# Mutations in a minibinder against a STAS domain-containing protein

The target is a STAS domain-containing protein from Nitrospiria.

Target sequence: MYCEQRVRNGTTILECFGRFDETDTNQFVQTLEQLQGQGIRDIILNLSPVYYLDPKVVNLLIFAQQFIQANAGTISLVSPLSSVRNELIRGNIHNTIPTFESLYDAMHRPHSAYAECSS

Starting minibinder: DDLEERFLKLVDKIAKKLKEDGSEEVAFSLRFELFRAFAKLILEKPGADEEYIELFEKMDELIDVRAKSSGEDADKKEEELIAEIKEILAKIFQ

Structure prediction before any mutation:
């Protein structure tokens, strides 16, 4: 798996490509550390270009949310209908982390009670 | 065992470093060390999700108590949290 950071309309998007399995865990954590160390609190994790998600790492997303919230941030997911989306549902991610079918939907949702107005 | 020791060292580091410097920068750094330890824990011992969530919540609360509070009440709360954290760790790593 590799990830690219993008900024659209002041929103930071982490675009991930390929397979997300246990060998990608260290890179994923390091990427989040770098973003938050730069002062980026609110992240959209775009999994649309991911074609395989290992069940072993689904819980990593829950802890990523808890870590980001502990540092006064937010995380949302973009995952279109796919085997990856089904794996997220099996891990109960859709009830835990805001999950959208498209990047457009993720960028145009009202912010949570914690989040400030976007630009 | 190396991972259990890493969590125990983190508990000690949280208590000492935040007493010396309770800044947001130190708290942020410690939360990242915590996240790295959890990422490794999830890989090495999958399937103990409720204990892992409880451990995270208690260690994060310990960071908040040491960063945001002082005095006898904070010291008592810290003692309670450390005892709870050690119990959870013993359960995870039996």
């Amino acid at each position: 798996m590799y990830c690219e950071q993008r900024v659209r309309n002041g929103t930071t998007i982490l675009e991930c490509f390929g397979r997300f399995d246990e060998t990608d865990t260290n890179q994923f954590v390091q990427t989040l550390e770098q973003l938050q160390g730069q002062g980026i609190r609110d992240i959209i994790l775009n999994l649309s270009p991911v074609y395989y998600l290992d069940p072993k790492v689904v819980n990593l997303l829950i802890f990523a949310q808890q870590f980001i919230q502990a540092n006064a941030g937010t995380i949302s997911l973009v995952s279109p209908l796919s085997s990856v989306r089904n794996e997220l549902i099996r891990g109960n991610i859709h009830n835990t982390i805001p999950t959208f079918e498209s990047l457009y939907d993720a960028m145009h949702r009202p912010h949570s009670a914690y989040a400030e107005c976007s630009s | 065992d190396d991972l259990e020791e890493r969590f125990l060292k983190l508990v000690d580091k949280i208590a000492k470093k935040l007493k010396e410097d309770g800044s947001e920068e130190v708290a942020f750094s410690l939360r990242f060390e915590l996240f790295r330890a959890f990422a490794k824990l999830i890989l090495e011992k999958p399937g103990a999700d409720e204990e892992y969530i409880e451990l995270f919540e208690k260690m994060d609360e310990l960071i908040d108590v040491r960063a945001k509070s002082s005095g006898e009440d904070a010291d008592k709360k810290e003692e309670e949290l450390i005892a709870e954290i050690k119990e959870i760790l013993a359960k995870i790593f039996q």

All structures and changes in binding described here are computed predictions, and none has been measured.

## 1. Positions 31, 38 and 49

In the presence of R to V at position 31, F to H at position 38 and D to E at position 49, predicted binding is greatly diminished. In the starting binder, R31 and F38 of helix 2 rest on target A70 and F63 respectively, while D49 of helix 3 grazes target N59. The variant has no reliably modeled pose. Shortening R31 or putting a polar ring beside target F63 could cost packing, but the mutations cannot be judged separately.

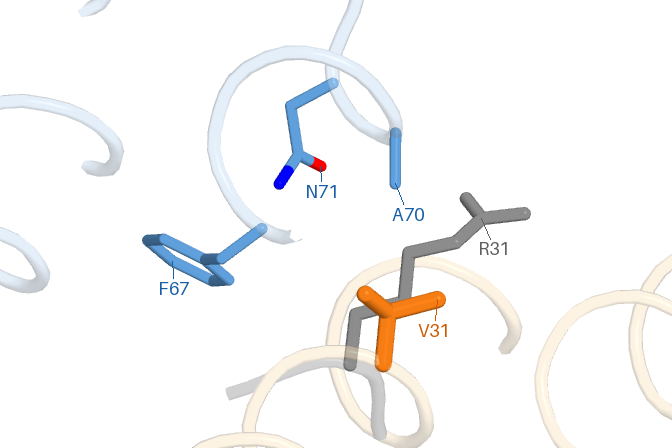
R to V at position 31 near target F67, A70 and N71, with the old side chain gray, the new one orange and target residues blue. Throughout, dashed lines are the polar contacts of just the one model drawn; some don't hold up in repeat predictions, and the text doesn't count them.

## 2. Position 43

What is modeled here is L to K at position 43, and it appears to impair binding severely. Binder L43, in helix 2, lies against target E22 and T25, and with lysine the complex cannot be placed with confidence. Although a positive charge near a glutamate looks attractive, the result suggests that leucine's branched, nonpolar surface matters more.

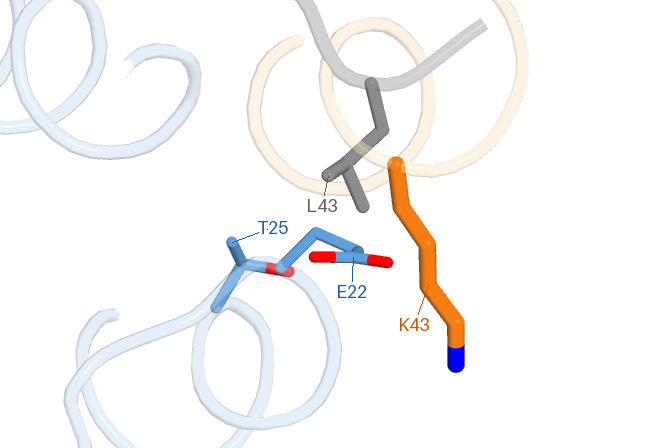
L to K at position 43, with target E22 and T25.

## 3. Position 32

With F to L at position 32, the binder is predicted to hold the target about as tightly as the starting design. The phenylalanine, in helix 2, contacts target L32 and E33; the leucine keeps E33 and trades L32 for F67. Binder F28 shifts from target G37 toward F67, and binder I42 reaches target L60. An aliphatic side chain seems an adequate substitute, but it is not carried forward.

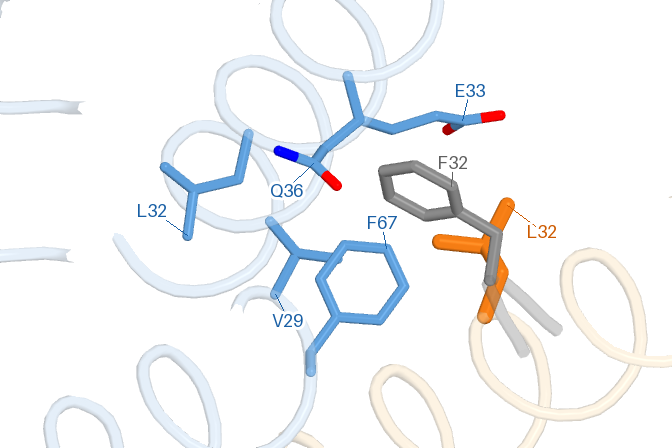
F to L at position 32, with target V29, L32, E33, Q36 and F67.

## 4. Positions 31, 35 and 39

In the presence of R to Y at position 31, F to V at position 35 and A to R at position 39, predicted binding falls sharply. No dependable pose remains. Binder F35, in helix 2, normally fills a hydrophobic patch formed by target V29, L32, L60, F63, A64 and F67, and binder A39 sits at its edge, near V29 and L60. Valine may underfill the patch and arginine may crowd it, while tyrosine alters the contact with target A70. None of these effects is isolated.

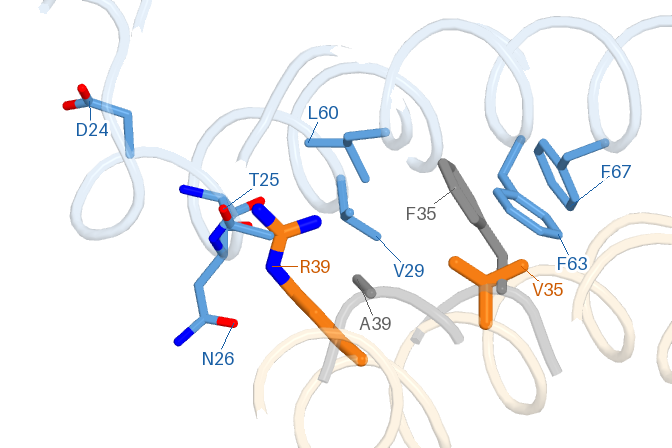
F to V at position 35 and A to R at position 39, laid onto the earlier pose, with target D24, T25, N26, V29, L60, F63 and F67.

## 5. Positions 35, 42 and 49

The next model combines F to L at position 35, I to K at position 42 and D to T at position 49, and binding appears strongly impaired. Again the pose is uncertain. Binder I42, in helix 2, ordinarily meets target N59 and F63, so lysine would bring a charge to the border of the hydrophobic patch. That is a plausible cause, although the smaller residue at 35 and the change beside target N59 could contribute.

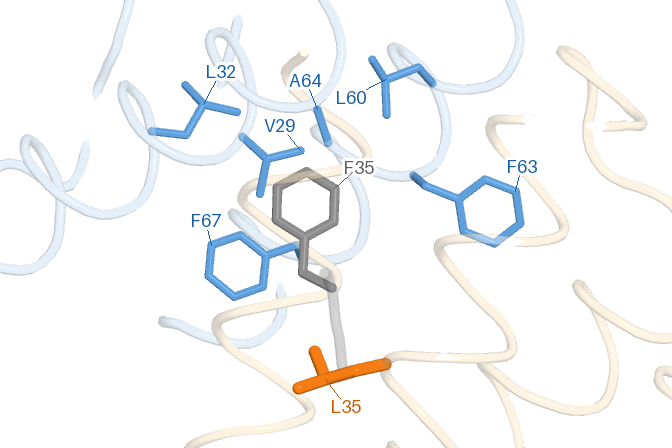
F to L at position 35, laid onto the earlier pose, with target V29, L32, L60, F63, A64 and F67.

## 6. Position 35

With F to D at position 35, the binder is expected to hold the target far more loosely. The ring's broad contact with the hydrophobic patch gives way to an unresolved pose. Burying a carboxylate means stripping away its water, and these nonpolar target side chains offer no compensating partner, which probably explains the loss.

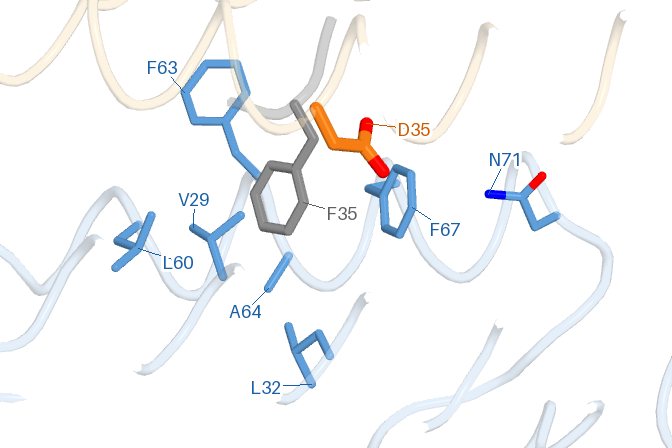
F to D at position 35, laid onto the earlier pose, with target V29, L32, L60, F63, A64, F67 and N71.

## 7. Position 53

In the presence of I to A at position 53, predicted binding is essentially unaffected. Binder I53, in helix 3, leans on target F63, which alanine only brushes, and binder R31 picks up target N71. The isoleucine contact seems dispensable, perhaps because several other binder residues also cover F63. The starting design remains the best so far.

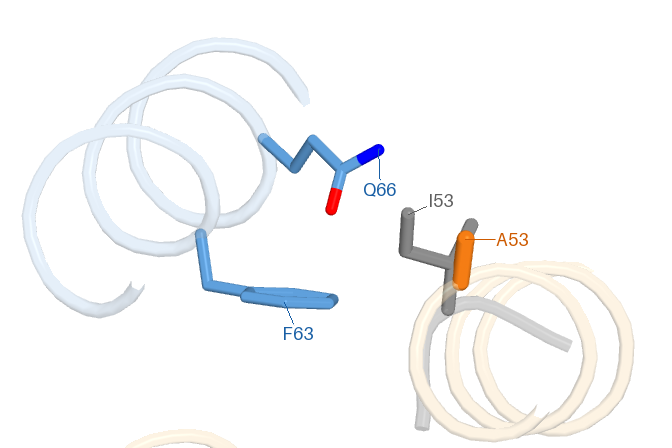
I to A at position 53, with target F63 and Q66.

## 8. Position 28

What is modeled in this case is N in place of F at position 28, and it appears to weaken binding. Binder F28, in helix 2, spreads across target Q36, G37 and N71, whereas the asparagine variant has no trustworthy pose. Even this polar surface seems to benefit from a broad ring lying against it.

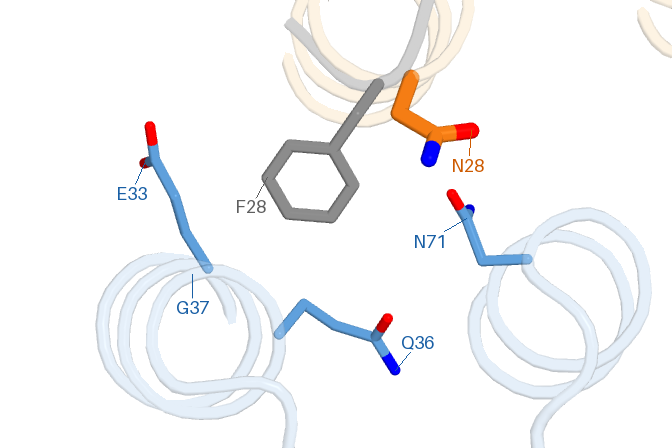
F to N at position 28, with target E33, Q36, G37 and N71.

## 9. Position 42

With I to T at position 42, the modeled binder holds the target more loosely. Threonine keeps target F63 but no longer reaches N59. Elsewhere, binder F28 gains target F67 and binder F32 loses target L32. Both isoleucine and threonine branch at the beta carbon, so the likely cost is reduced nonpolar bulk and a hydroxyl beside the aromatic ring.

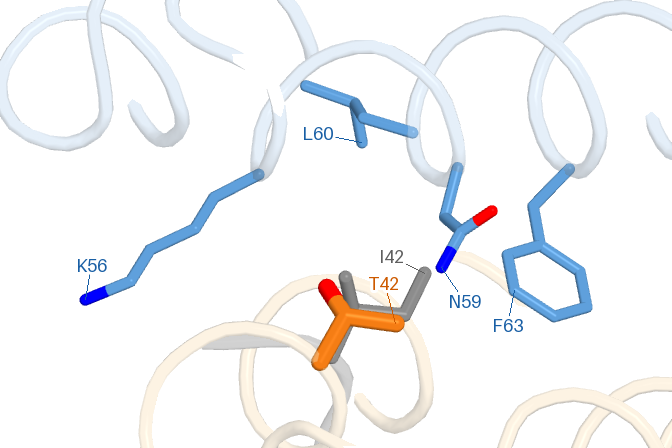
I to T at position 42, with target K56, N59, L60 and F63.

## 10. Position 49

In the presence of D to Y at position 49, binding appears unchanged in the prediction. Aspartate scarcely reaches target N59, while tyrosine settles against target I62 and F63. The added hydrophobic contact brings no evident benefit, and the mutation is not kept.

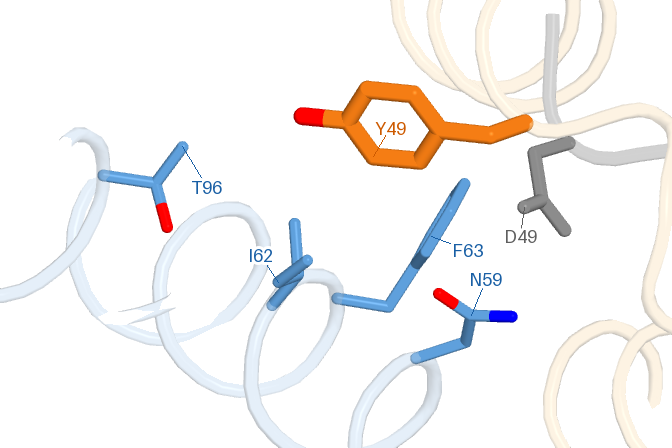
D to Y at position 49, with target N59, I62, F63 and T96.

## 11. Position 52

Here the model carries Y to Q at position 52, which appears to enhance binding. Binder Y52, in helix 3, presses on target F63, but glutamine makes only glancing contact. Binder F28 gains target F67, and binder I42 moves from target N59 to L60. Binder F32 loses target L32, and the salt bridge from binder R36 to target E33 disappears. Removing the bulky ring may let the helices settle differently, although the contacts alone do not explain the gain. This variant becomes the best design so far.

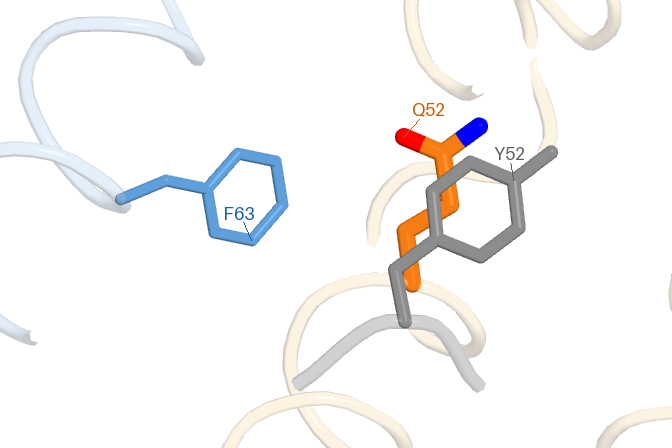
Y to Q at position 52, with target F63.

## 12. Positions 35, 36 and 38

With F to L at position 35, R to K at position 36 and F to M at position 38, the binder is predicted to grip more tightly than the best design so far. Binder L35 covers less of the patch, retaining target V29, F63 and F67. K36 rests on target V29, which arginine only skimmed, and M38 preserves the contact with target F63. Binder P46, in a loop, reaches target K56. Target N59 now hydrogen-bonds to binder Q52, and its bond with binder D49 becomes one involving the backbone.

Smaller or more flexible side chains may allow a closer fit, but no single mutation can be credited. Leucine at 35 is evidently acceptable in this setting, which suggests it was not the sole problem in trial 5. All three mutations are carried forward.

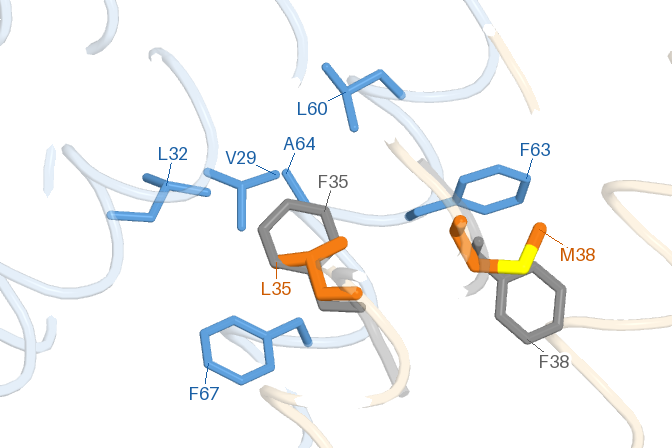
F to L at position 35 and F to M at position 38, with target V29, L32, L60, F63, A64 and F67.

## 13. Positions 28, 31 and 43

In the presence of F to W at position 28, R to K at position 31 and L to A at position 43, predicted binding is diminished. Binder W28 keeps target Q36 and N71 but exchanges F67 for A70. K31 largely withdraws from target F67 and A70, and A43 loses close contact with target E22. Thinner packing at both ends of the interface could account for the decline, though the individual shares are unknown.

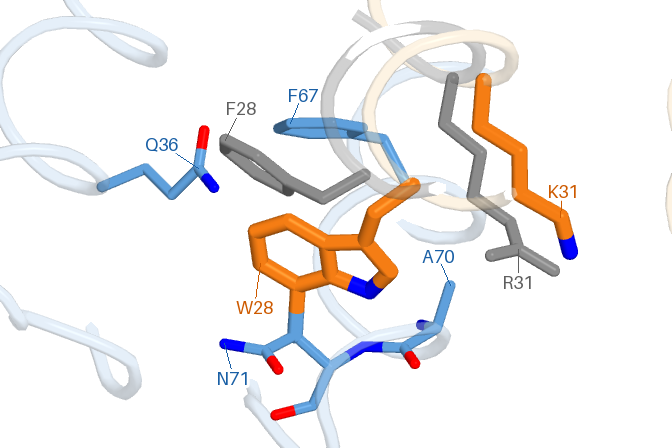
F to W at position 28 and R to K at position 31, with target Q36, F67, A70 and N71.

## 14. Position 49

What is modeled next is D to A at position 49, and it appears to strengthen binding. The backbone hydrogen bond with target N59 survives, so it does not need the aspartate side chain. Farther away, binder F28 gains target E33 and binder F32 gains target Q30. Alanine's small size and helical preference may help the binder seat itself; losing the charge is a less complete explanation, since tyrosine did that earlier without benefit. The variant becomes the best design so far.

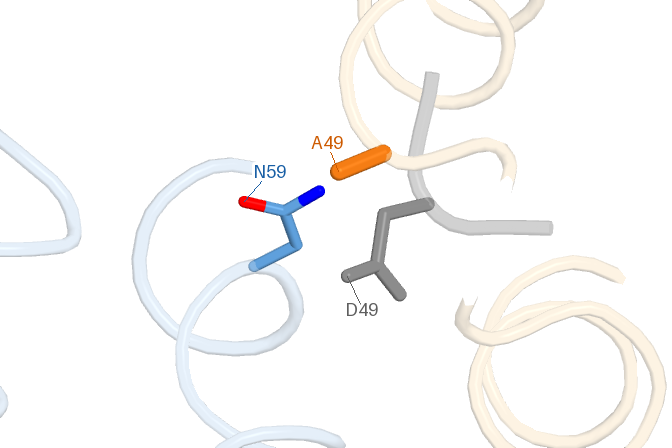
D to A at position 49, with target N59.

## 15. Positions 53, 84 and 94

With I to R at position 53, E to Q at position 84 and Q to N at position 94, predicted binding matches the best design so far. Binder R53 keeps isoleucine's contacts with target N59 and F63 and adds a hydrogen bond to N59. Position 84, in helix 4, and position 94, at the chain's end, make no lasting target contact before or after. Binder A39 and I42 engage target T25, while binder F28 and F32 lose target E33 and Q30. These exchanges may cancel out, and the mutations are not kept.

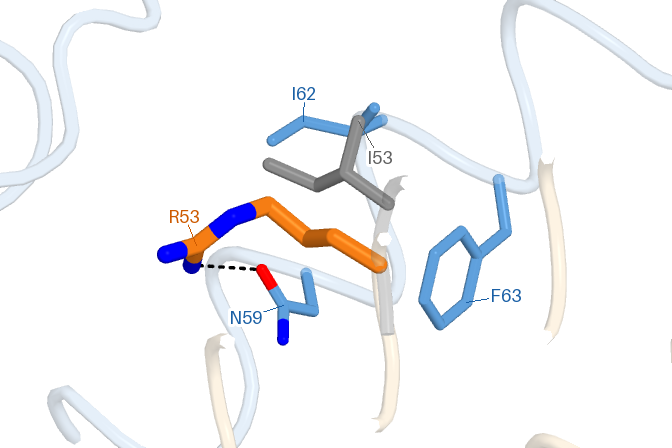
I to R at position 53, with target N59, I62 and F63.

## 16. Position 32

In the presence of F to L at position 32, now in the updated binder, predicted binding appears unaffected. Leucine retains target E33 and F67 but gives up V29 and Q30. Binder K36 forms a salt bridge with target E33 as binder F28 leaves that residue. As in trial 3, either hydrophobic side chain seems to serve, and phenylalanine stays.

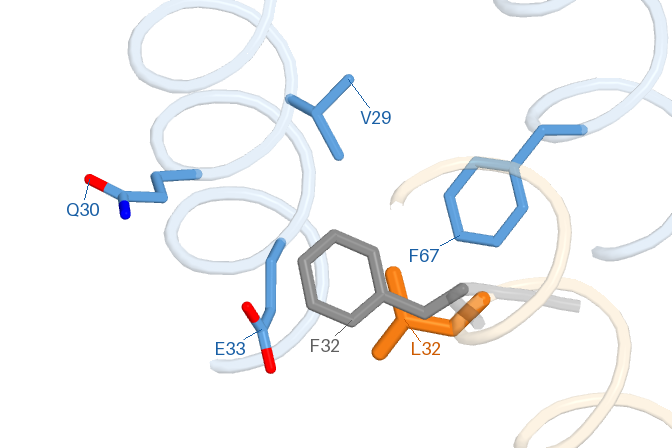
F to L at position 32, with target V29, Q30, E33 and F67.

## 17. Position 56

The model with F to T at position 56 appears to leave binding unaltered. Like the phenylalanine, this helix 3 threonine contacts target F63 and Q66, and it adds hydrogen bonding to Q66. Binder D60 also reaches target Q66. Polar interactions may offset the lost ring, but without a net gain the mutation is set aside.

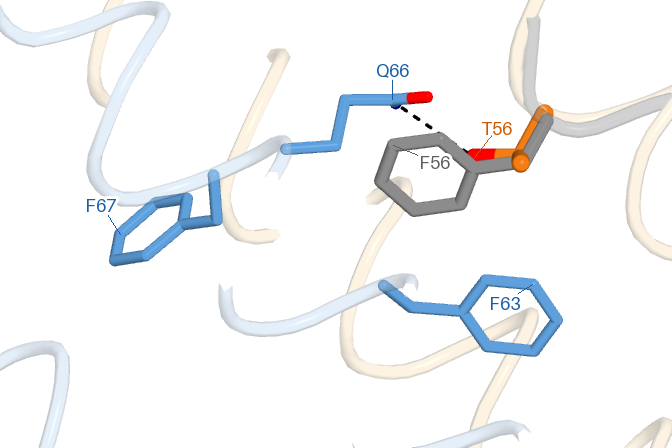
F to T at position 56, with target F63, Q66 and F67.

## 18. Position 38

With M to V at position 38, the binder is expected to hold the target more loosely. Both side chains touch target F63, so the contacts do not explain the decline. Valine is shorter and less favorable in a helix, and may cover the ring less well than methionine or the original phenylalanine.

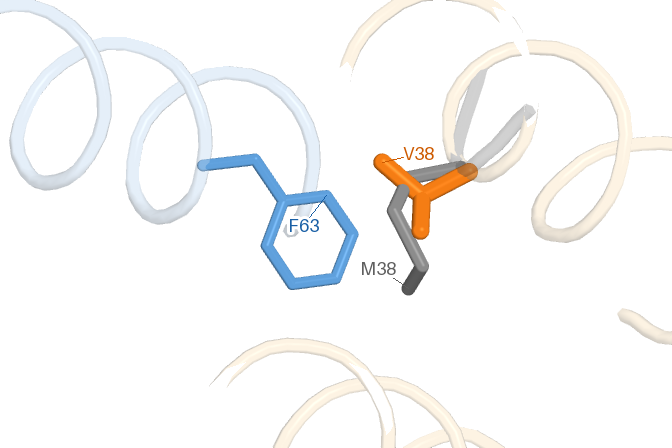
M to V at position 38, with target F63.

## 19. Position 31

In the presence of R to K at position 31, predicted binding is weaker. Arginine lies across target F67 and A70, while lysine keeps only A70. Binder F28 moves from target E33 to A70, binder F32 loses target Q30, and binder A39 engages target T25. Because the charge is conserved, arginine's reach and flat guanidinium group probably matter. This mutation may also have contributed to the decline in trial 13.

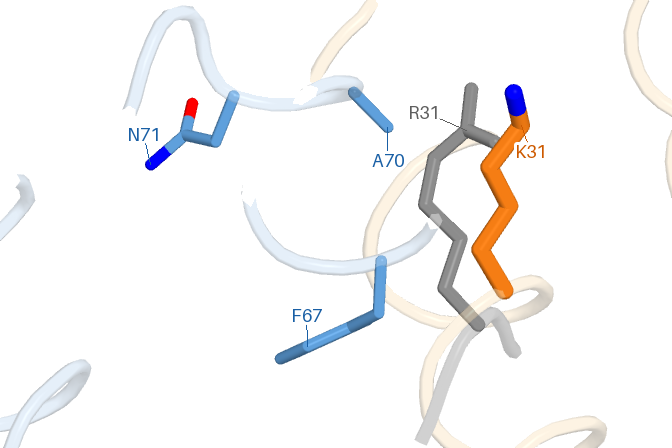
R to K at position 31, with target F67, A70 and N71.

## The resulting design and the target's preferences

The best design overall comes from trial 14. It carries F to L at position 35, R to K at position 36, F to M at position 38, D to A at position 49 and Y to Q at position 52. Its interface is confidently modeled, and it is predicted to bind far better than the starting design.

Final sequence: DDLEERFLKLVDKIAKKLKEDGSEEVAFSLRFELLKAMAKLILEKPGAAEEQIELFEKMDELIDVRAKSSGEDADKKEEELIAEIKEILAKIFQ

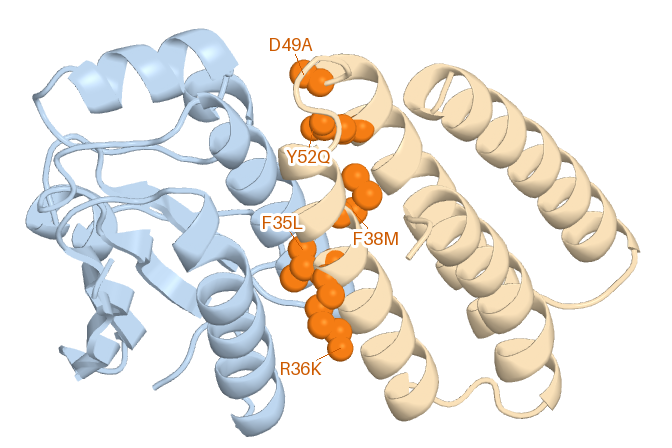
The final complex, with the target pale blue, the binder pale orange and side chains that differ from the start as orange spheres.

The predictions favor a binder whose helix 2 lays nonpolar side chains over target V29, L60, F63 and F67: leucine or phenylalanine at 35, methionine or phenylalanine at 38, and isoleucine at 42. Around this core they favor phenylalanine at 28, arginine at 31, phenylalanine or leucine at 32, and leucine at 43. In helix 3 they prefer alanine at 49 and glutamine at 52, both hydrogen-bonded to target N59, while 53 and 56 tolerate varied chemistry.

The predictions argue against aspartate at 35, lysine at 31 or 43, and shorter side chains such as asparagine at 28, valine at 38 and threonine at 42. They also give little reason to add contacts for their own sake, since extra packing or hydrogen bonds at 49, 53 and 56 leave computed binding about where it was.